# Substitutions in a minibinder against a DUF6455 family protein

The target was a DUF6455 family protein from Tateyamaria sp.; the sequence used may represent a single domain. The binder was a helical minibinder of 76 residues.

Target sequence: MTTNRLKLFAGIVDQMAHTRGVDLEQAALRGDISTDDISDLVLRCAECTQTQTCQNWLVDQVGTVSDTPRYCRNAHAFRALALASARDT

Starting binder: NKRRYREKALILFIFYARKLKKASGNDDDDDDIKKAVEAIKKMIFAILKKLIGDEDFARELLEELYEEFIEIYKDL

The site on the target was almost entirely helical. It combined nonpolar residues, including Leu6, Leu24, Ile38, Val42 and Leu43, with polar Thr35 and Ser39 and acidic Asp14, Glu25, Asp36 and Asp40. The binder met it mainly through helix 1. All structures and changes in binding were computed by a model, and none was measured.

Each variant was compared with its parent, the best design up to that point.

## 1. Aspartate in place of Glu68

Glu68, on the binder's helix 3, formed a hydrogen bond with target Thr3. The predicted effect of shortening it to aspartate was neutral, and the parent was kept. Asp68 had no stable contact with the target, which suggests that the hydrogen bond contributed little.

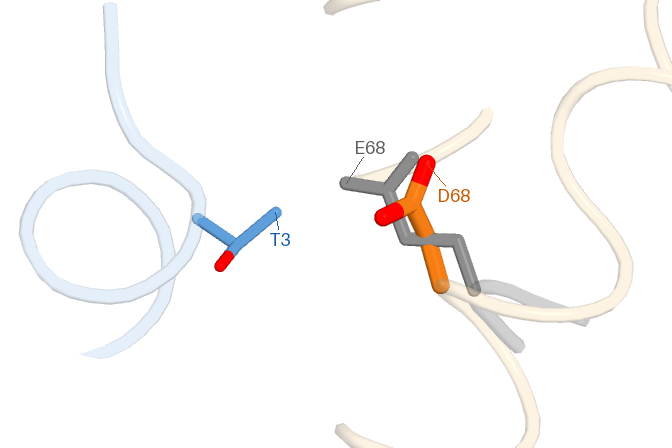
Aspartate (orange) in place of binder Glu68 (gray), with target Thr3 (blue). The close-ups each come from a single predicted structure, whose polar contacts are dashed; the text counts only contacts that most of the models share.

## 2. Isoleucine in place of Leu12

Binder Leu12, on helix 1, rested against target Thr35. Isoleucine had a strongly positive predicted effect, and this variant became the parent.

Ile12 still touched Thr35, while binder Arg18 traded its salt bridge with target Asp14 for a hydrogen bond to the backbone of target Lys7. These contacts do not readily explain so large a gain. Isoleucine branches closer to the backbone than leucine, and that shape may have fitted the target's surface more snugly.

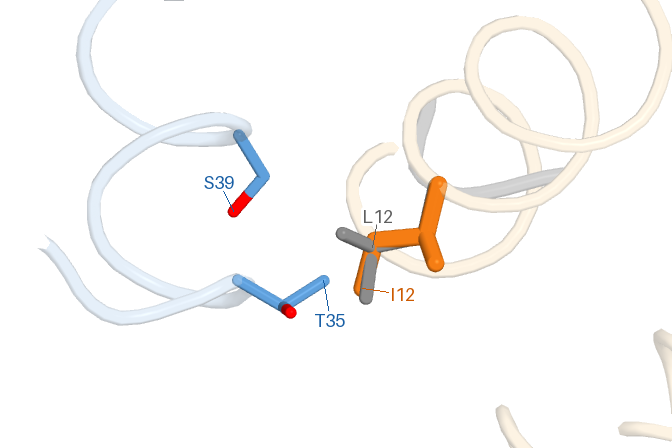
Isoleucine in place of binder Leu12, with target Thr35 and Ser39.

## 3. Isoleucine in place of Lys19

Further along helix 1, binder Lys19 made a salt bridge with target Asp14 and lay against target Glu25. With isoleucine, the predicted effect was positive, so the substitution was carried forward.

Ile19 gave up the salt bridge but stayed against Glu25, and binder Phe15 gained contact with target Thr35. Exposed salt bridges often add little because water competes for both charges, and a shorter, less flexible side chain may have settled here more easily.

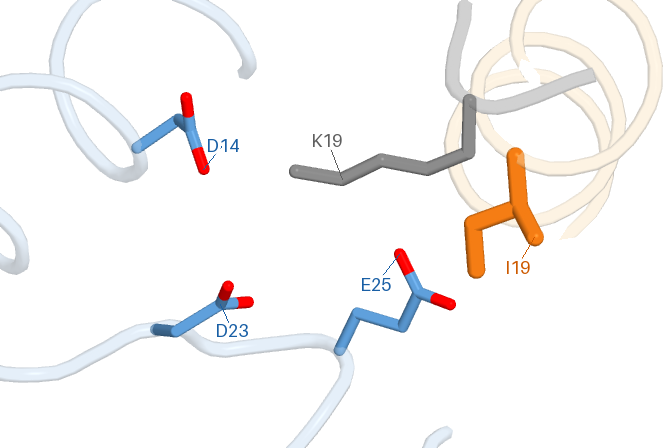
Isoleucine in place of binder Lys19, with target Asp14, Asp23 and Glu25.

## 4. Leucine in place of Phe15

From helix 1, binder Phe15 reached target Leu24, Glu25, Thr35 and Ile38. The predicted effect of leucine was strongly negative. Leu15 retained Glu25 and Thr35 but lost the nonpolar Leu24 and Ile38, and binder Ile14 came away from target Leu6. Although hydrophobic, leucine was probably too small to span the surface that the ring had covered.

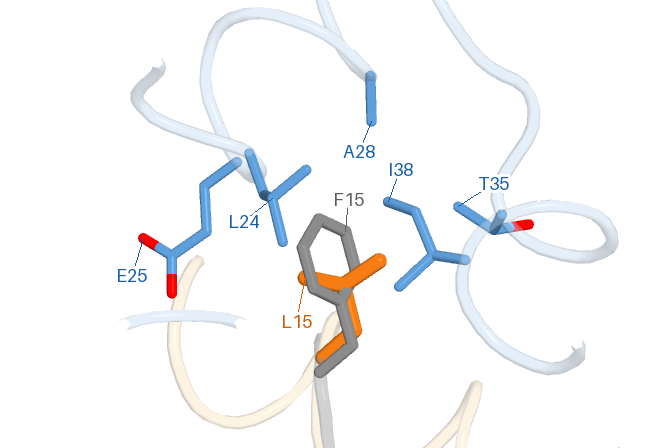
Leucine in place of binder Phe15, with target Leu24, Glu25, Ala28, Thr35 and Ile38.

## 5. Threonine in place of Lys8

Binder Lys8, on helix 1, formed salt bridges with target Asp36 and Asp40, and both touched and hydrogen-bonded to target Ser39. Threonine produced a large negative predicted effect.

Thr8 preserved the interactions with Ser39 but not the salt bridges, and binder Phe15 lost target Thr35. A long, positively charged side chain therefore seemed important beside these aspartates.

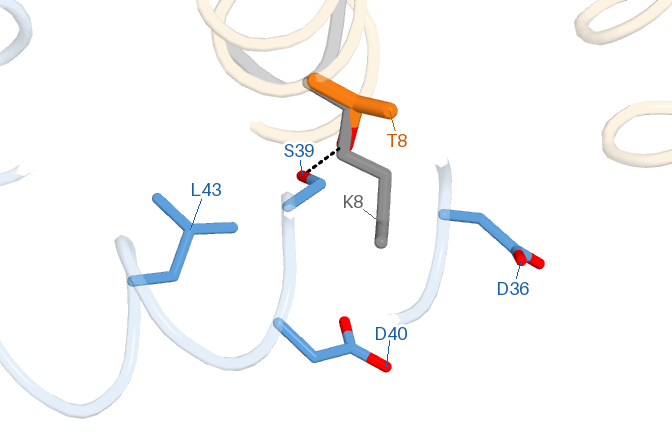
Threonine in place of binder Lys8, with target Asp36, Ser39, Asp40 and Leu43.

## 6. Arginine in place of Lys22

Late in helix 1, binder Lys22 formed a salt bridge with target Glu25. Arginine was about neutral in its predicted effect and was not adopted. It kept the charge but found no lasting partner on the target, so this salt bridge appeared dispensable.

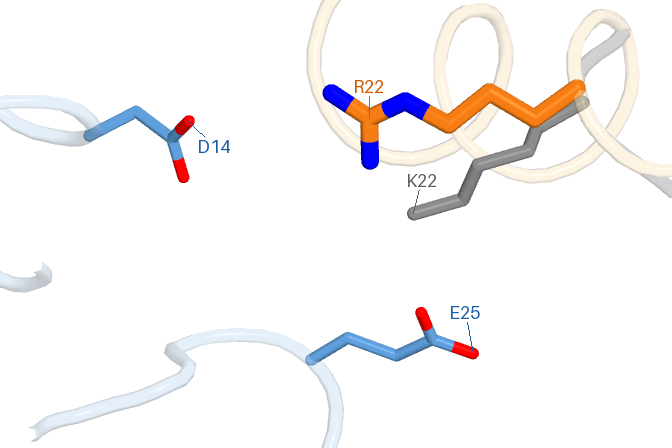
Arginine in place of binder Lys22, with target Asp14 and Glu25.

## 7. Glutamine in place of Glu7

Binder Glu7, early in helix 1, lay against target Met1 and hydrogen-bonded to its backbone. For glutamine, the predicted effect was negative. Gln7 left Met1 and touched target Leu43 instead. As the two side chains are similar in size, the likely cause was loss of the carboxylate, a stronger hydrogen bond acceptor than an amide.

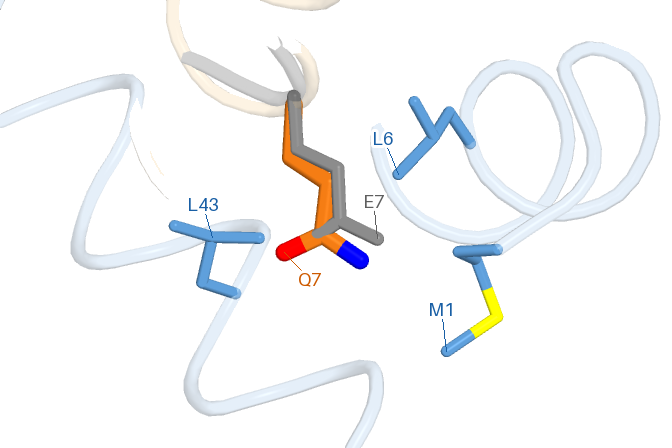
Glutamine in place of binder Glu7, with target Met1, Leu6 and Leu43.

## 8. Alanine in place of Ile11

In the middle of helix 1, binder Ile11 sat among target Leu6, Ser39, Val42 and Leu43. Trimming it to alanine had a strongly negative predicted effect.

Ala11 reached only Ser39 and Val42. Binder Tyr16 and Ile47 gained contacts with target Thr35, but binder Phe15 lost that residue and binder Lys8 fitted less closely against Ser39. The small methyl group probably left a gap beside the target's leucines that the new contacts could not offset.

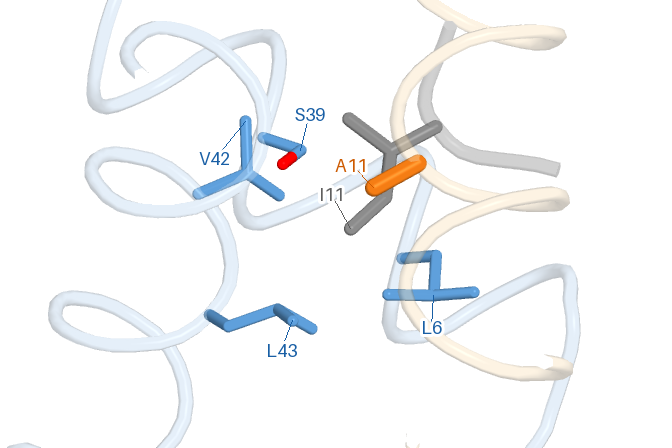
Alanine in place of binder Ile11, with target Leu6, Ser39, Val42 and Leu43.

## 9. Histidine in place of Ile19

The parent's Ile19 leaned on target Glu25. Histidine's predicted effect was negative. His19 touched the same residue, so the contacts did not explain the loss; the broad, rigid ring may have been harder to accommodate.

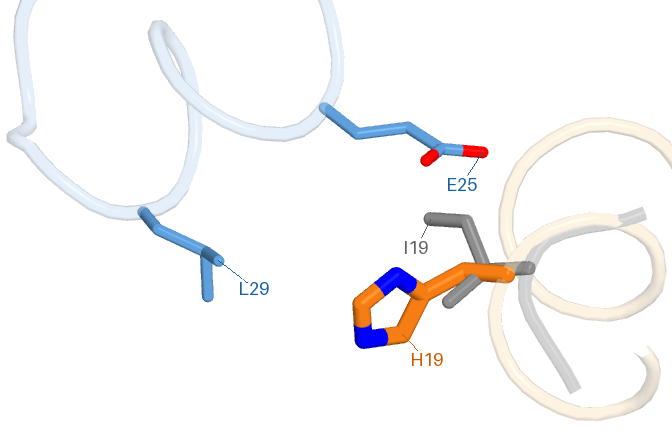
Histidine in place of binder Ile19, with target Glu25 and Leu29.

## 10. Glutamine in place of Phe15

Binder Phe15 covered target Leu24, Glu25, Thr35 and Ile38. When glutamine replaced it, the predicted effect was strongly negative. Only the contact with Ile38 survived. Together with the leucine variant, this pointed to a need for a large, flat, nonpolar side chain.

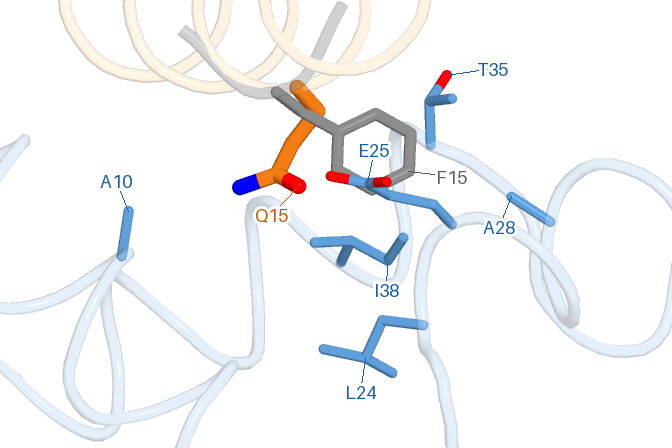
Glutamine in place of binder Phe15, with target residues including Leu24, Glu25, Thr35 and Ile38.

## 11. Asparagine in place of Ile19

This variant put a polar amide where binder Ile19 met target Glu25. The predicted effect was neutral, and isoleucine stayed.

Asn19 remained against Glu25, and binder Asp75 gained a salt bridge with target Lys7. Since asparagine matched isoleucine while lysine and histidine fell short of it, compact size may have mattered more here than hydrophobicity.

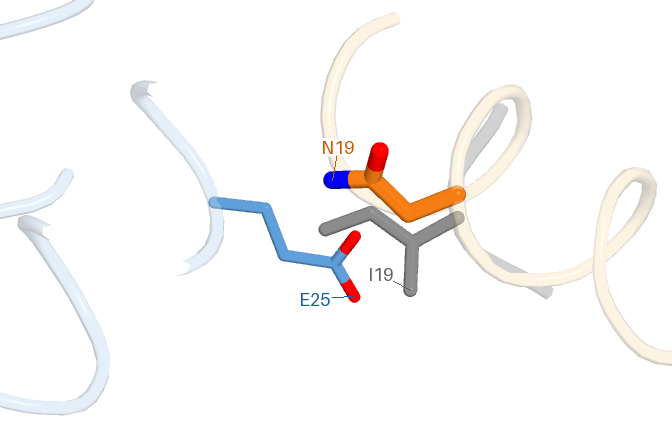
Asparagine in place of binder Ile19, with target Glu25.

## 12. Tyrosine in place of Lys22

Binder Lys22, the salt bridge partner of target Glu25, was exchanged for an uncharged aromatic residue. A negative predicted effect followed. Tyr22 made no persistent contact with the target. Arginine had lost the same salt bridge without penalty, so the cost more likely came from the bulky ring or from removing positive charge near an acidic surface.

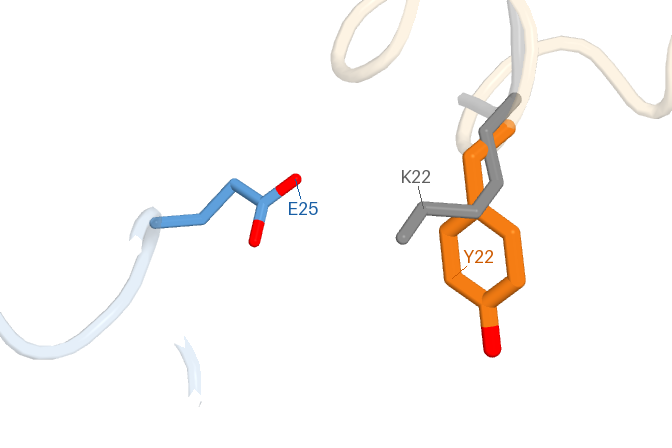
Tyrosine in place of binder Lys22, with target Glu25.

## 13. Serine in place of Ile11

Serine brought a small polar group to where binder Ile11 contacted target Leu6, Ser39, Val42 and Leu43. Its predicted effect was large and negative. The complex could not be modelled reliably, leaving the new contacts unknown. As with alanine, lost nonpolar bulk was the likely cause, perhaps compounded by placing a hydroxyl beside hydrophobic residues.

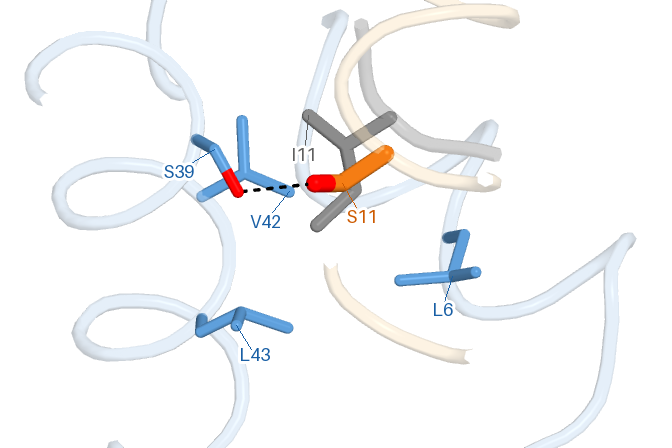
Serine in place of binder Ile11, with target Leu6, Ser39, Val42 and Leu43.

## 14. Valine in place of Ile12

In the parent, Ile12 touched target Thr35 and Ser39. Valine, just one carbon smaller, had a strongly negative predicted effect.

Val12 held Thr35 but lost Ser39, while target Leu6 gained contact with binder Glu7 and lost it with binder Ile14. Both leucine and valine fared far worse than isoleucine, suggesting that the position needed early branching and sufficient reach together.

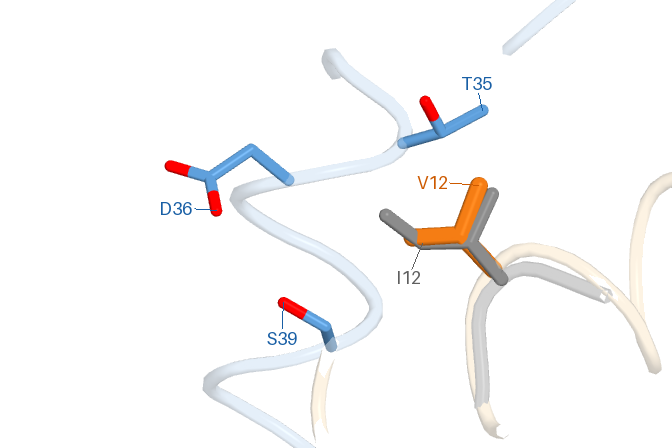
Valine in place of binder Ile12, with target Thr35, Asp36 and Ser39.

## 15. Methionine in place of Tyr16

Binder Tyr16, on helix 1, lay against target Thr35. The predicted effect of methionine was positive, making this variant the new parent.

Met16 kept the Thr35 contact. Binder Glu7, Ile12 and Phe15 gained target Leu6, Asp36 and Ala10, respectively. Meanwhile, Phe15 lost target Glu25 and Thr35, and binder Ile14 lost Leu6. The slimmer, flexible side chain may have let the helix settle into a better overall fit.

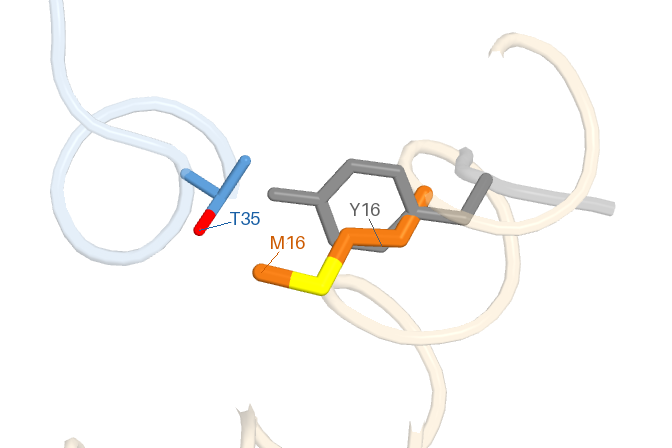
Methionine in place of binder Tyr16, with target Thr35.

## 16. Isoleucine in place of Leu51

Leu51, on the binder's helix 2, contacted target Asp36. Isoleucine gave a neutral predicted effect, leaving the parent unchanged. Ile51 only grazed Asp36, so close contact from this position seemed unimportant.

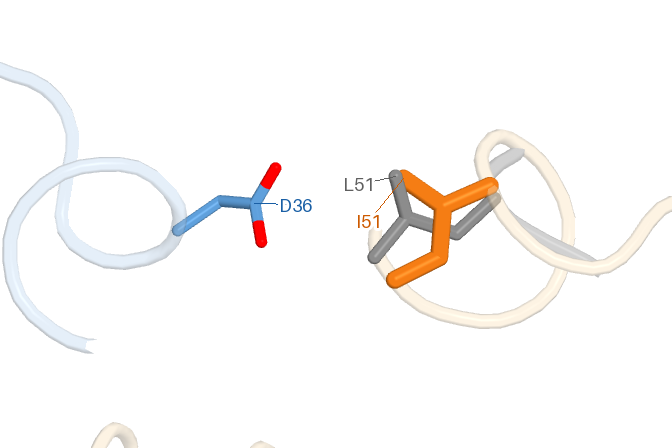
Isoleucine in place of binder Leu51, with target Asp36.

## The best design

The best design carried isoleucine in place of Leu12, methionine in place of Tyr16 and isoleucine in place of Lys19. Relative to the starting binder, their combined predicted effect was strongly positive, and the interface was modelled with confidence.

Final binder: NKRRYREKALIIFIFMARILKKASGNDDDDDDIKKAVEAIKKMIFAILKKLIGDEDFARELLEELYEEFIEIYKDL

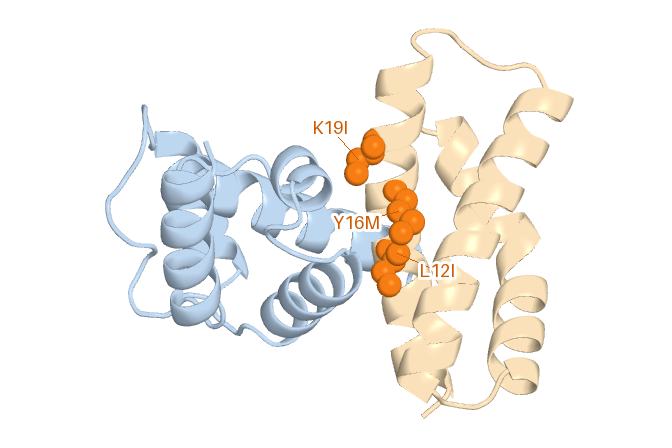
The final complex, with the target in pale blue, the binder in pale orange and the substituted side chains as orange spheres.

## What this target wants from a binder

The predictions favored an interface carried by one face of binder helix 1. At its center, Ile11 supplied nonpolar bulk against target Leu6, Val42 and Leu43, and Phe15 extended an aromatic ring to target Leu24 and Ile38. Beside target Thr35, binder position 12 did far better with isoleucine than with leucine or valine, and position 16 did better with methionine than with tyrosine.

Around that center, the predictions favored a long, positive side chain at binder position 8, facing target Asp36 and Asp40, and a carboxylate at position 7 for the backbone of target Met1. Binder position 19 suited compact, uncharged isoleucine or asparagine, and position 22 accepted lysine or arginine. Conservative substitutions at binder positions 51 and 68 made little difference.

The changes to avoid, according to the predictions, were shrinking the binder's Ile11 or Ile12, removing the ring of Phe15, neutralizing Glu7 or Lys8, and placing histidine at position 19 or tyrosine at position 22.